Engineering an antibody Fv against a tail assembly chaperone

The target was a tail assembly chaperone from Thomasclavelia spiroformis, or possibly one domain of it. Its binding site combined a helical surface, a short loop and a strand near the N terminus, with many acidic side chains set among hydrophobic ones.

Target sequence: MELTINGKVYQFKASIAFMRLANNLVEEKVDNTNLAQKVGLRYLIAGLIDGDVEQLINALDFMNTGFDQRLTRKEIEDFIEDENVDVDGIFEMVLDFLSKANVSKRTYNVLMEQVNREKARRKAMMKA

Starting antibody: VH: EVQLQQSGPVLVKPGASVKISCKASGYTYTSLFFHWVRQSNGKSLEWIGRINTLLDRTSYKHNFKDKASLTVDKSSSTAYMELHSLTSEDSAVYYCARAFYEYWGQGTTLTVSS VL: QAVVTQESALTTSPGETVTLTCRSSTGAVTSVNFANWVQEKPDHLFTGLIAGAINRNPGVPARFSGSLIGDKAALTITGAQTEDEAIYFCALFVNKEYVFGGGTKLTVL

This is the structural model for those sequences.
Amino acid sequence: MELTINGKVYQFKASIAFMRLANNLVEEKVDNTNLAQKVGLRYLIAGLIDGDVEQLINALDFMNTGFDQRLTRKEIEDFIEDENVDVDGIFEMVLDFLSKANVSKRTYNVLMEQVNREKARRKAMMKA
Amino acid sequence: EVQLQQSGPVLVKPGASVKISCKASGYTYTSLFFHWVRQSNGKSLEWIGRINTLLDRTSYKHNFKDKASLTVDKSSSTAYMELHSLTSEDSAVYYCARAFYEYWGQGTTLTVSS
Amino acid sequence: QAVVTQESALTTSPGETVTLTCRSSTGAVTSVNFANWVQEKPDHLFTGLIAGAINRNPGVPARFSGSLIGDKAALTITGAQTEDEAIYFCALFVNKEYVFGGGTKLTVL
């Protein structure tokens, strides 16, 4: 995935480094153990699905990690704040990319299945 | 394999309203965006608007703001466009497309005839 | 009102490289215009090729590439095939709306 921002082309990859950065954001304890489960990738993708701009900034920043042409968080913020930018298009591009990438597609599919089950449950309750 | 199946052709008189459907199937998820686009004979494509099903946000081209109404039934993965106060100038083929125009419906022919 | 301008027609031959361009009346085409390239084949068969000026959609042949060149969006076909004979539209995000160009009819002889 690539974006041109301020006339420069930036590359983005759903890498292991991206996954580690995302997972360092949030941890949950595993029941009946002292182990922590890193679930930050799940919260990042859930935030993207909900249109959370902060998670869009995190996704772009983390996916640009390790490329020679480095994009700063300030540059991402300024790009998203530009009223002429199709921010909804960028959300969709990032979500589509993560839905197909090896490190993120399983988490994406589990979340989408959960969202669909929740909608079906609410619809059934409304008909009862 | 993603498919967008649109409702059949429509013939109506001026002043009528119609509702065109676009059902997504074959895969991944309820679509996040649907664009609606029309093509008149001998003319370019015209963007009508889009609906974002996650953000519950709808955007219209300025000249379609009072002409079109976009909705989605997420449980059936079906997008709808309602067109109001139709005139002969609205006669065209209407398409739904995904967010990057990567998948298109087969088109719905609308004929407005006196 | 914004106008998006494309070449009306271009002719190429199998194996040659051809570049289609897309210009905005409002100024230079940049990343903010989120350029999309759409192919129309006979019987109104539409397929999106490129999104966001440079990103090839899944399943699109690698001979199709998108770029920003000077003040324009560009679609380049490297090694054109006879099956690439089609109409190519660009769409630009301008003033919070998408505007389609008039389309370029590509003939491959």
């Amino acid at each position: 995935m690539e974006l041109t921002i301020n006339g420069k082309v930036y590359q983005f990859k759903a890498s292991i480094a991206f996954m580690r950065l995302a997972n360092n954001l949030v941890e949950e304890k595993v029941d009946n153990t002292n182990l922590a489960q890193k679930v930050g990738l799940r919260y990042l993708i859930a935030g993207l699905i909900d249109g959370d701009v902060e998670q869009l900034i995190n996704a772009l920043d983390f996916m640009n990690t390790g490329f020679d042409q480095r994009l700063t968080r300030k540059e991402i913020e300024d790009f998203i704040e530009d009223e002429n930018v199709d921010v909804d298009g960028i959300f969709e591009m990032v979500l589509d990319f993560l839905s197909k990438a090896n490190v993120s597609k399983r988490t994406y599919n589990v979340l989408m299945e959960q969202v669909n089950r929740e909608k079906a449950r609410r619809k059934a309750m409304m008909k009862a | 394999e993603v498919q967008l199946q649109q409702s059949g052709p429509v013939l109506v008189k001026p002043g009528a309203s119609v509702k065109i459907s676009c059902k997504a199937s074959g895969y991944t998820y309820t679509s996040l965006f649907f664009h609606w686009v029309r093509q008149s004979n001998g003319k370019s494509l015209e963007w009508i608007g889009r609906i974002n099903t996650l953000l519950d946000r709808t955007s219209y081209k300025h000249n379609f703001k009072d002409k079109a109404s976009l909705t989605v039934d997420k449980s059936s993965s079906t997008a709808y466009m309602e067109l109001h106060s139709l005139t002969s100038e609205d006669s065209a083929v209407y398409y739904c497309a995904r967010a990057f125009y990567e998948y298109w419906g087969q088109g719905t022919t609308l004929t407005v005839s006196s | 009102q914004a106008v998006v301008t494309q070449e009306s027609a271009l002719t190429t031959s199998p194996g040659e490289t051809v570049t289609l361009t897309c210009r905005s009346s409002t100024g230079a085409v940049t990343s903010v215009n989120f350029a999309n390239w759409v192919q129309e084949k006979p019987d109104h068969l539409f397929t999106g090729l490129i999104a966001g000026a440079i990103n090839r959609n899944p399943g699109v042949p690698a001979r199709f590439s998108g770029s920003l060149i000077g003040d324009k969006a560009a679609l380049t076909i490297t090694g054109a095939q006879t099956e690439d004979e089609a109409i190519y539209f660009c769409a630009l995000f301008v003033n919070k709306e998408y505007v389609f160009g008039g389309g370029t009819k590509l003939t491959v002889l």

Every structure and binding outcome described here came from computation, and none from measurement. Residues are numbered sequentially along each chain rather than by an antibody scheme. Antibody residues are marked VH or VL, and all others belong to the target.

In the starting model, VH Arg50, VH Arg57 and VH Arg98 formed salt bridges with target Asp86, Asp88 and Glu92, respectively. VL reached across the target's strand, its loop and the adjoining helix. This design served as the first lead, and each candidate made one substitution in the current lead.

The first candidate changed VH leucine 32 to tyrosine in CDR-H1, where the leucine only grazed target Glu92. Predicted affinity was essentially unchanged, and the substitution was not kept. The tyrosine brushed Met112 as well as Glu92, but its extra reach apparently produced no firm packing.

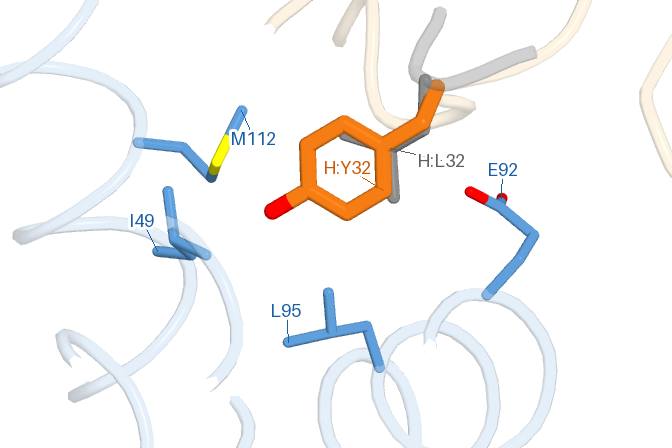
VH leucine 32 to tyrosine, with the old side chain in gray, the new one in orange, and target Ile49, Glu92, Leu95 and Met112 in blue. Only one of the repeated predictions is pictured each time, with dashes for its possible hydrogen bonds; only those that persist from model to model count as bonds in the text.

In CDR-H2, VH leucine 55, which rested against target Asp88, was changed to serine. This candidate ranked about level with the current lead, which stayed in place. The serine made only slight contact with Lys119, while the backbones of VH Thr53 and VH Leu54 gained hydrogen bonds to that lysine. These may have offset the lost packing, or the leucine may have contributed little.

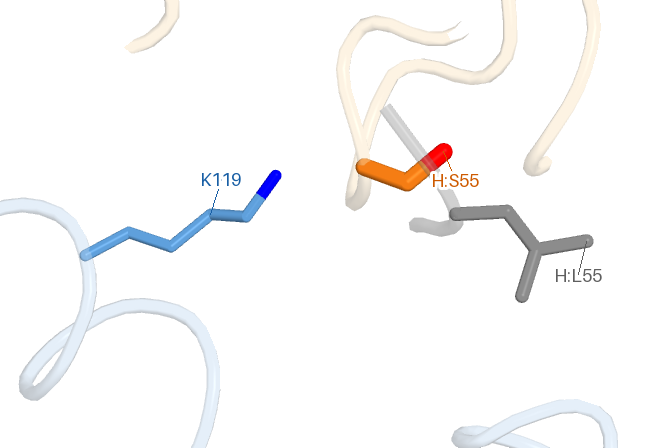
VH leucine 55 to serine near target Lys119, with the earlier antibody superimposed on the new pose.

The next substitution was VL isoleucine 54 to serine, in CDR-L2. The isoleucine lay against Glu2 and Leu3 at the target's N-terminal strand. The change was predicted to boost binding, and this candidate became the current lead. The serine formed a hydrogen bond to Glu2, suggesting that a polar partner suited this part of the strand better than a branched hydrocarbon did.

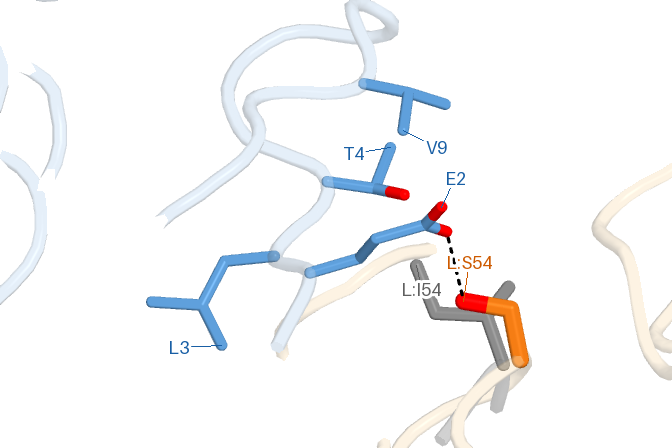
VL isoleucine 54 to serine, with target Glu2, Leu3, Thr4 and Val9.

On that background, VH threonine 53 was changed to serine. This CDR-H2 residue had hydrogen-bonded to target Lys119 through its backbone. The modelled interaction got weaker, so the threonine stayed. The serine retained only a glancing contact with Lys119, and VH Leu55 no longer packed against Asp88. Because threonine's branched side chain restricts the backbone, its methyl group may have helped hold the loop in shape.

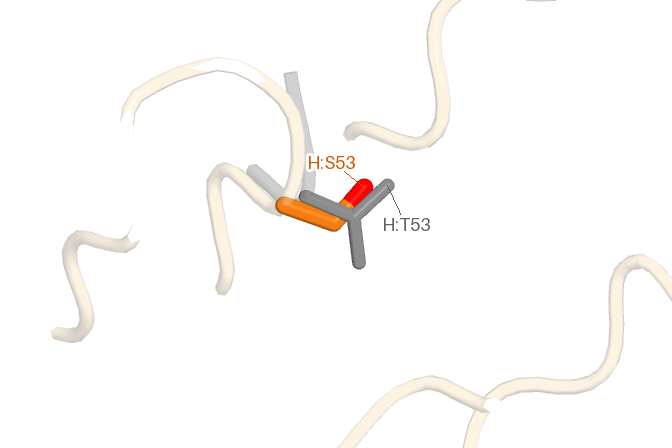
VH threonine 53 to serine, with no target residue near enough to be drawn.

Changing VH tyrosine 29 to glycine removed a CDR-H1 ring that lay against target Asp96, Ser99 and Tyr108. Predicted binding held about steady, and the current lead was retained. The glycine sat in loose contact with Ser99, Tyr108 and Asn109. Elsewhere, VH Phe33 gained packing against Asp88, VH Phe100 did so against Gly89, and the VH Ala99 backbone bonded to Glu92, while CDR-H2 lost contacts with Asp88, Phe91 and Met112. The gains and losses may have roughly cancelled.

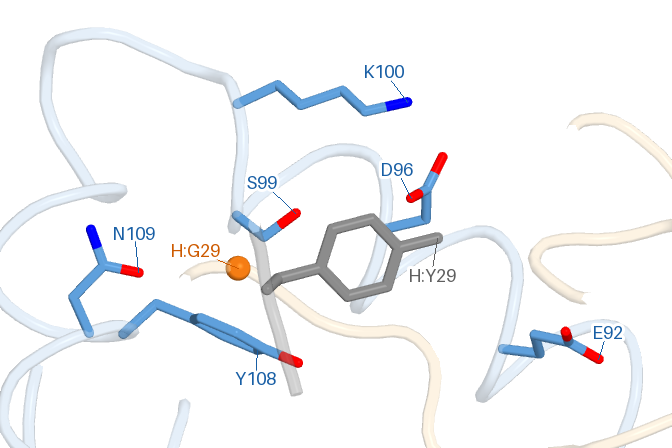
VH tyrosine 29 to glycine, with target Glu92, Asp96, Ser99, Lys100, Tyr108 and Asn109.

Another candidate changed VL phenylalanine 34 to leucine in CDR-L1. The ring had covered Gly89, Ile90 and Met93 on the target helix. Predicted affinity decreased, and the candidate was set aside. The leucine touched Asp86 and Ile90 but left Gly89 and Met93, and new packing by VH Phe33 and VL Val32 did not make up the difference. A glycine leaves a shallow, open patch on a helix, which a flat ring probably covered better than a branched side chain could.

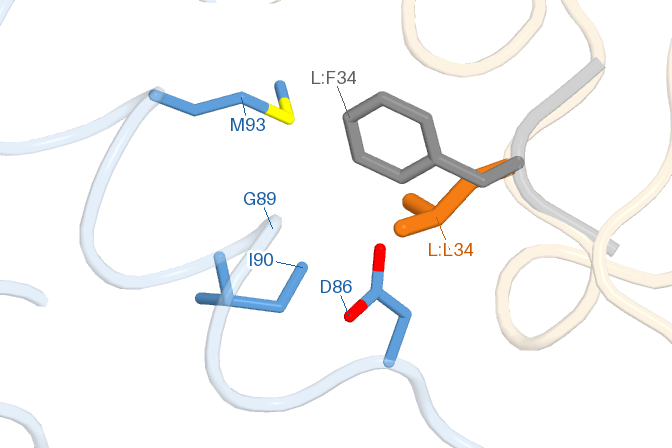
VL phenylalanine 34 to leucine, beside target Asp86, Gly89, Ile90 and Met93.

In CDR-H3, VH phenylalanine 100 was changed to asparagine. The phenylalanine packed farther along the same helix, against Glu92, Met93 and Asp96. This candidate ranked lower and was dropped. The asparagine found no lasting contact, VH Glu102 came near the similarly charged Asp96, and CDR-H2 lost packing, although VH Leu32 gained some against Leu95. A short polar amide probably could not replace a ring lying across methionine and the carbon portions of the acidic side chains.

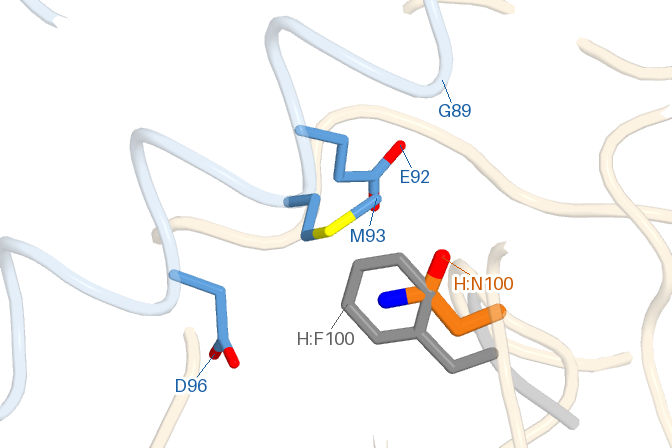
VH phenylalanine 100 to asparagine, with target Gly89, Glu92, Met93 and Asp96.

Next came VL valine 32 to glycine, at a CDR-L1 position that leaned on Asn84 and Val85 in the target loop. The modelled interaction got stronger, and the substitution joined VL Ser54 in the current lead. The glycine made a backbone-to-backbone hydrogen bond with Asp86, plausibly because removing the side chain let the two main chains approach. Contacts also shifted elsewhere: CDR-H1 gained interactions with Glu92 and Met112, while VH Leu55 lost packing and VL Asn55 lost its bond to the Glu2 backbone.

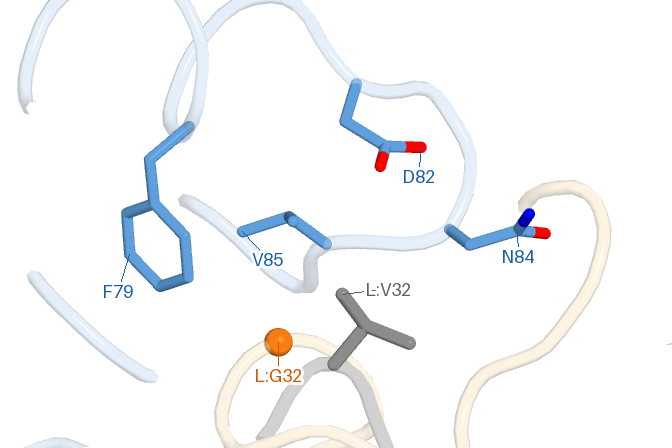
VL valine 32 to glycine, with target Phe79, Asp82, Asn84 and Val85.

VL alanine 53, a CDR-L2 residue with no consistent target contact, was then changed to threonine. Predicted affinity stayed about the same, and the alanine was kept. The threonine did not engage the target either, which probably explains the indifference, although VH Tyr29 lost its contact with Met112.

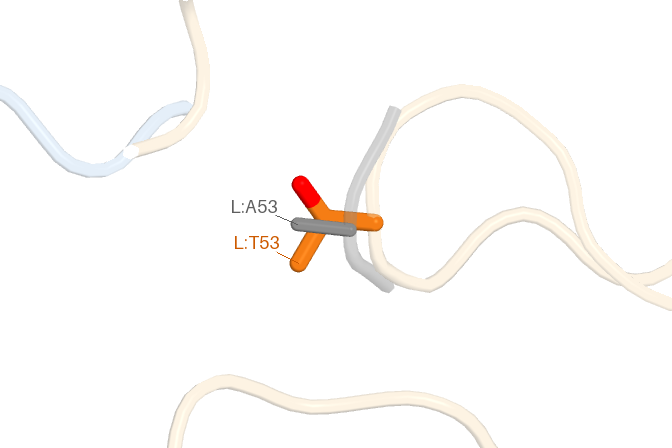
VL alanine 53 to threonine, with no target residue within drawing range.

In CDR-L3, VL phenylalanine 93 was changed to leucine. Its ring lay along Asn84, Val85 and Asp86 of the target loop. The substitution was predicted to diminish binding greatly and was not adopted. The antibody could not be placed reliably on the target, so there were no new contacts to interpret. The ring's former position suggested that it had helped seat the antibody on the loop.

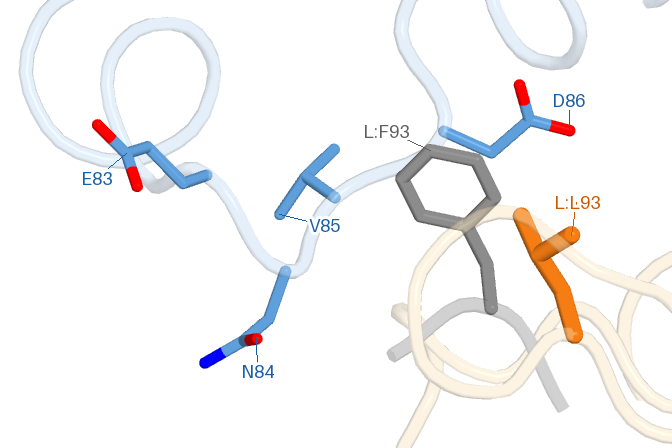
VL phenylalanine 93 to leucine, with target Glu83, Asn84, Val85 and Asp86.

The following candidate changed VL serine 31 to glycine in CDR-L1. The serine packed against target Leu3 and Thr4 and hydrogen-bonded to the Thr4 backbone through both its side chain and its main chain. Predicted affinity increased, making this the current lead. The glycine only skimmed Thr4 and Phe79, but VL Asn55 regained its bond to the Glu2 backbone and packed against Met93. Other contacts disappeared, including a salt bridge from VH Arg50 to Asp88. A more flexible loop may have let VL settle better, but the contacts alone did not explain the gain.

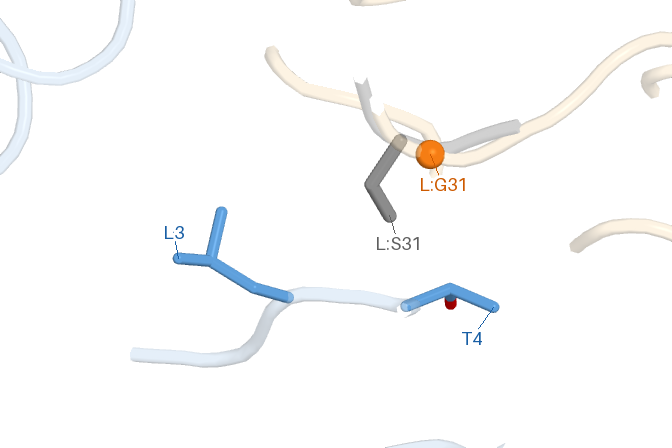
VL serine 31 to glycine, beside target Leu3 and Thr4.

VL serine 54, which hydrogen-bonded to target Glu2, was next changed to glutamine. The ranking hardly moved, and the serine remained. The glutamine bonded to Thr4 instead. Taken with the earlier replacement of isoleucine, this suggested that the position favored a polar group able to bond to the strand, with some latitude in length.

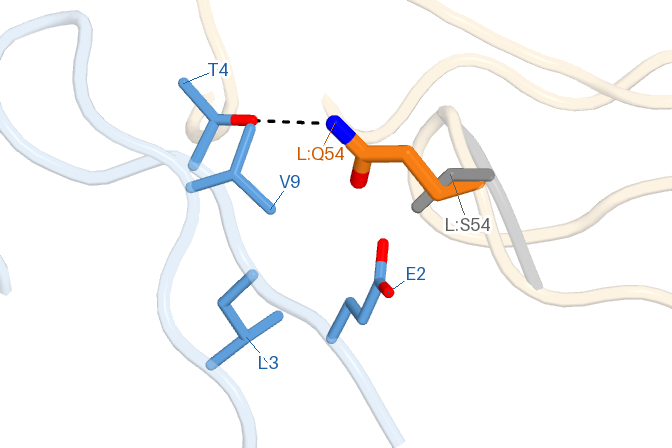
VL serine 54 to glutamine, with target Glu2, Leu3, Thr4 and Val9.

The substitution of VL phenylalanine 93 to leucine was then made in the lead carrying VL Gly31, where the ring still spanned target Asn84, Val85 and Asp86. The candidate ranked far lower and was discarded. The leucine packed against Asp86 alone, and VL Lys96 lost its salt bridge to Glu83, although VL Phe34 picked up a contact with Asp86. Similar outcomes on two backgrounds supported the inference that the broad ring held the target loop in a way leucine could not.

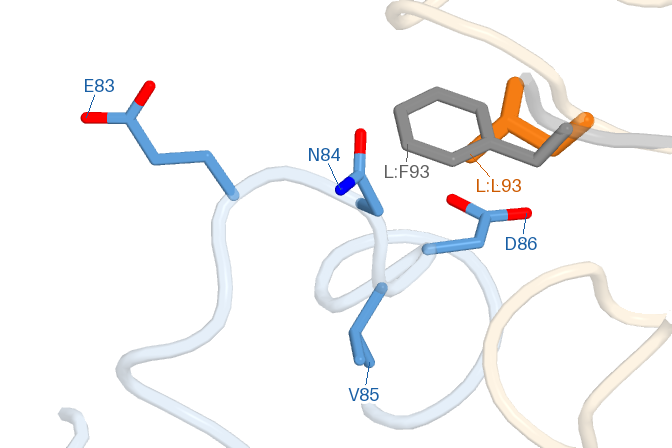
VL phenylalanine 93 to leucine in the VL Gly31 background, with target Glu83, Asn84, Val85 and Asp86.

Changing VL phenylalanine 34 to tyrosine added a hydroxyl to the ring that covered target Gly89, Ile90 and Met93. Predicted affinity decreased sharply, and the phenylalanine was retained. The tyrosine still met Gly89 and Met93 but lost Ile90, while VH Leu32 left Leu95 and VH Leu54 gained Met112. The hydroxyl may have displaced the ring or been buried without a partner. Since leucine had also ranked lower, this position appeared to select for both shape and nonpolar character.

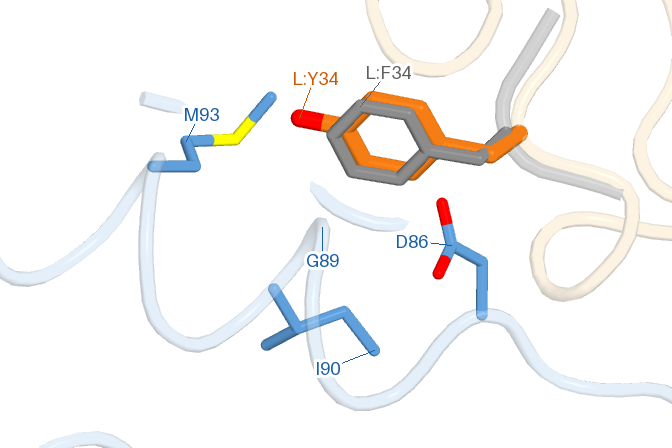
VL phenylalanine 34 to tyrosine, beside target Asp86, Gly89, Ile90 and Met93.

In CDR-H1, VH tyrosine 29 was changed to proline. In the current lead, the tyrosine hydrogen-bonded to target Glu92 and lay against Asp96, Ser99 and Tyr108. The modelled interaction was about as strong as before, and the lead did not change. The proline had no persistent target contact, while VH Arg50 recovered its salt bridge to Asp88. With both glycine and proline tolerated, the tyrosine seemed to contribute less than its contacts implied.

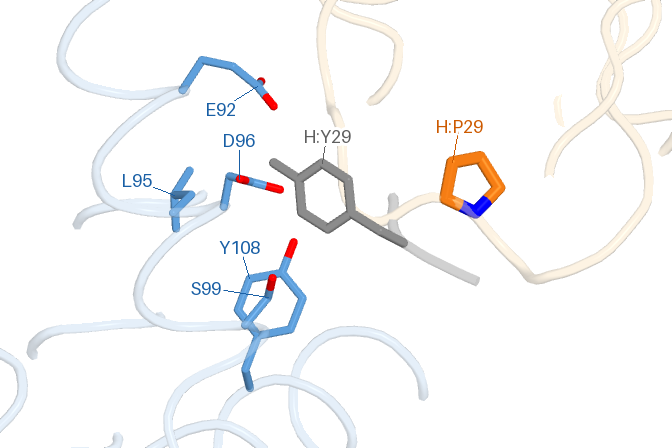
VH tyrosine 29 to proline, with target Glu92, Leu95, Asp96, Ser99 and Tyr108.

The best design overall carried three substitutions, all in VL: serine 31 to glycine, valine 32 to glycine and isoleucine 54 to serine. It ranked far higher than the starting antibody, and its interface was predicted with confidence.

Final antibody: VH: EVQLQQSGPVLVKPGASVKISCKASGYTYTSLFFHWVRQSNGKSLEWIGRINTLLDRTSYKHNFKDKASLTVDKSSSTAYMELHSLTSEDSAVYYCARAFYEYWGQGTTLTVSS VL: QAVVTQESALTTSPGETVTLTCRSSTGAVTGGNFANWVQEKPDHLFTGLIAGASNRNPGVPARFSGSLIGDKAALTITGAQTEDEAIYFCALFVNKEYVFGGGTKLTVL

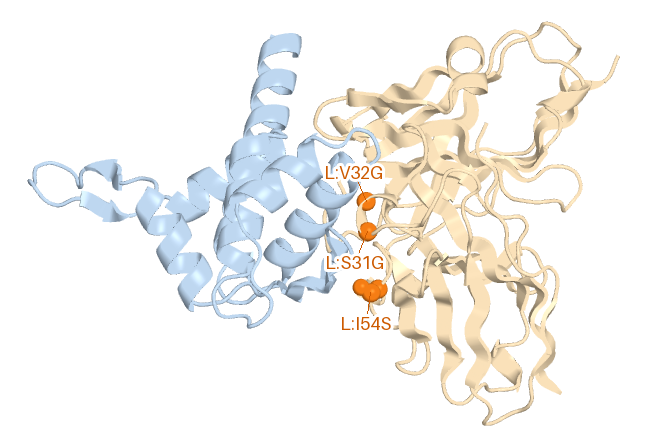
The whole final complex, with the target in pale blue, the antibody in pale orange and the substituted positions as orange spheres.

Against this target, the predictions favored an interface carried by three phenylalanines: VL Phe93 along the loop from Asn84 to Asp86, VL Phe34 over Gly89, Ile90 and Met93, and VH Phe100 across Glu92, Met93 and Asp96. Around them, VH Arg50, VH Arg57 and VL Lys96 paired with Asp86, Asp88 and Glu83 in the final model, although no substitution tested those charges. The predictions also favored glycine at VL positions 31 and 32, and a hydrogen-bonding side chain such as serine or glutamine at VL position 54, facing the target strand.

They disfavored each replacement tried for the three rings, above all leucine at VL position 93 and tyrosine at VL position 34, as well as trimming VH Thr53 to serine. VH positions 29, 32 and 55 and VL position 53 tolerated the substitutions tried but offered no predicted gain. The preferred binder therefore kept its aromatic contacts intact and bordered them with small or polar VL residues.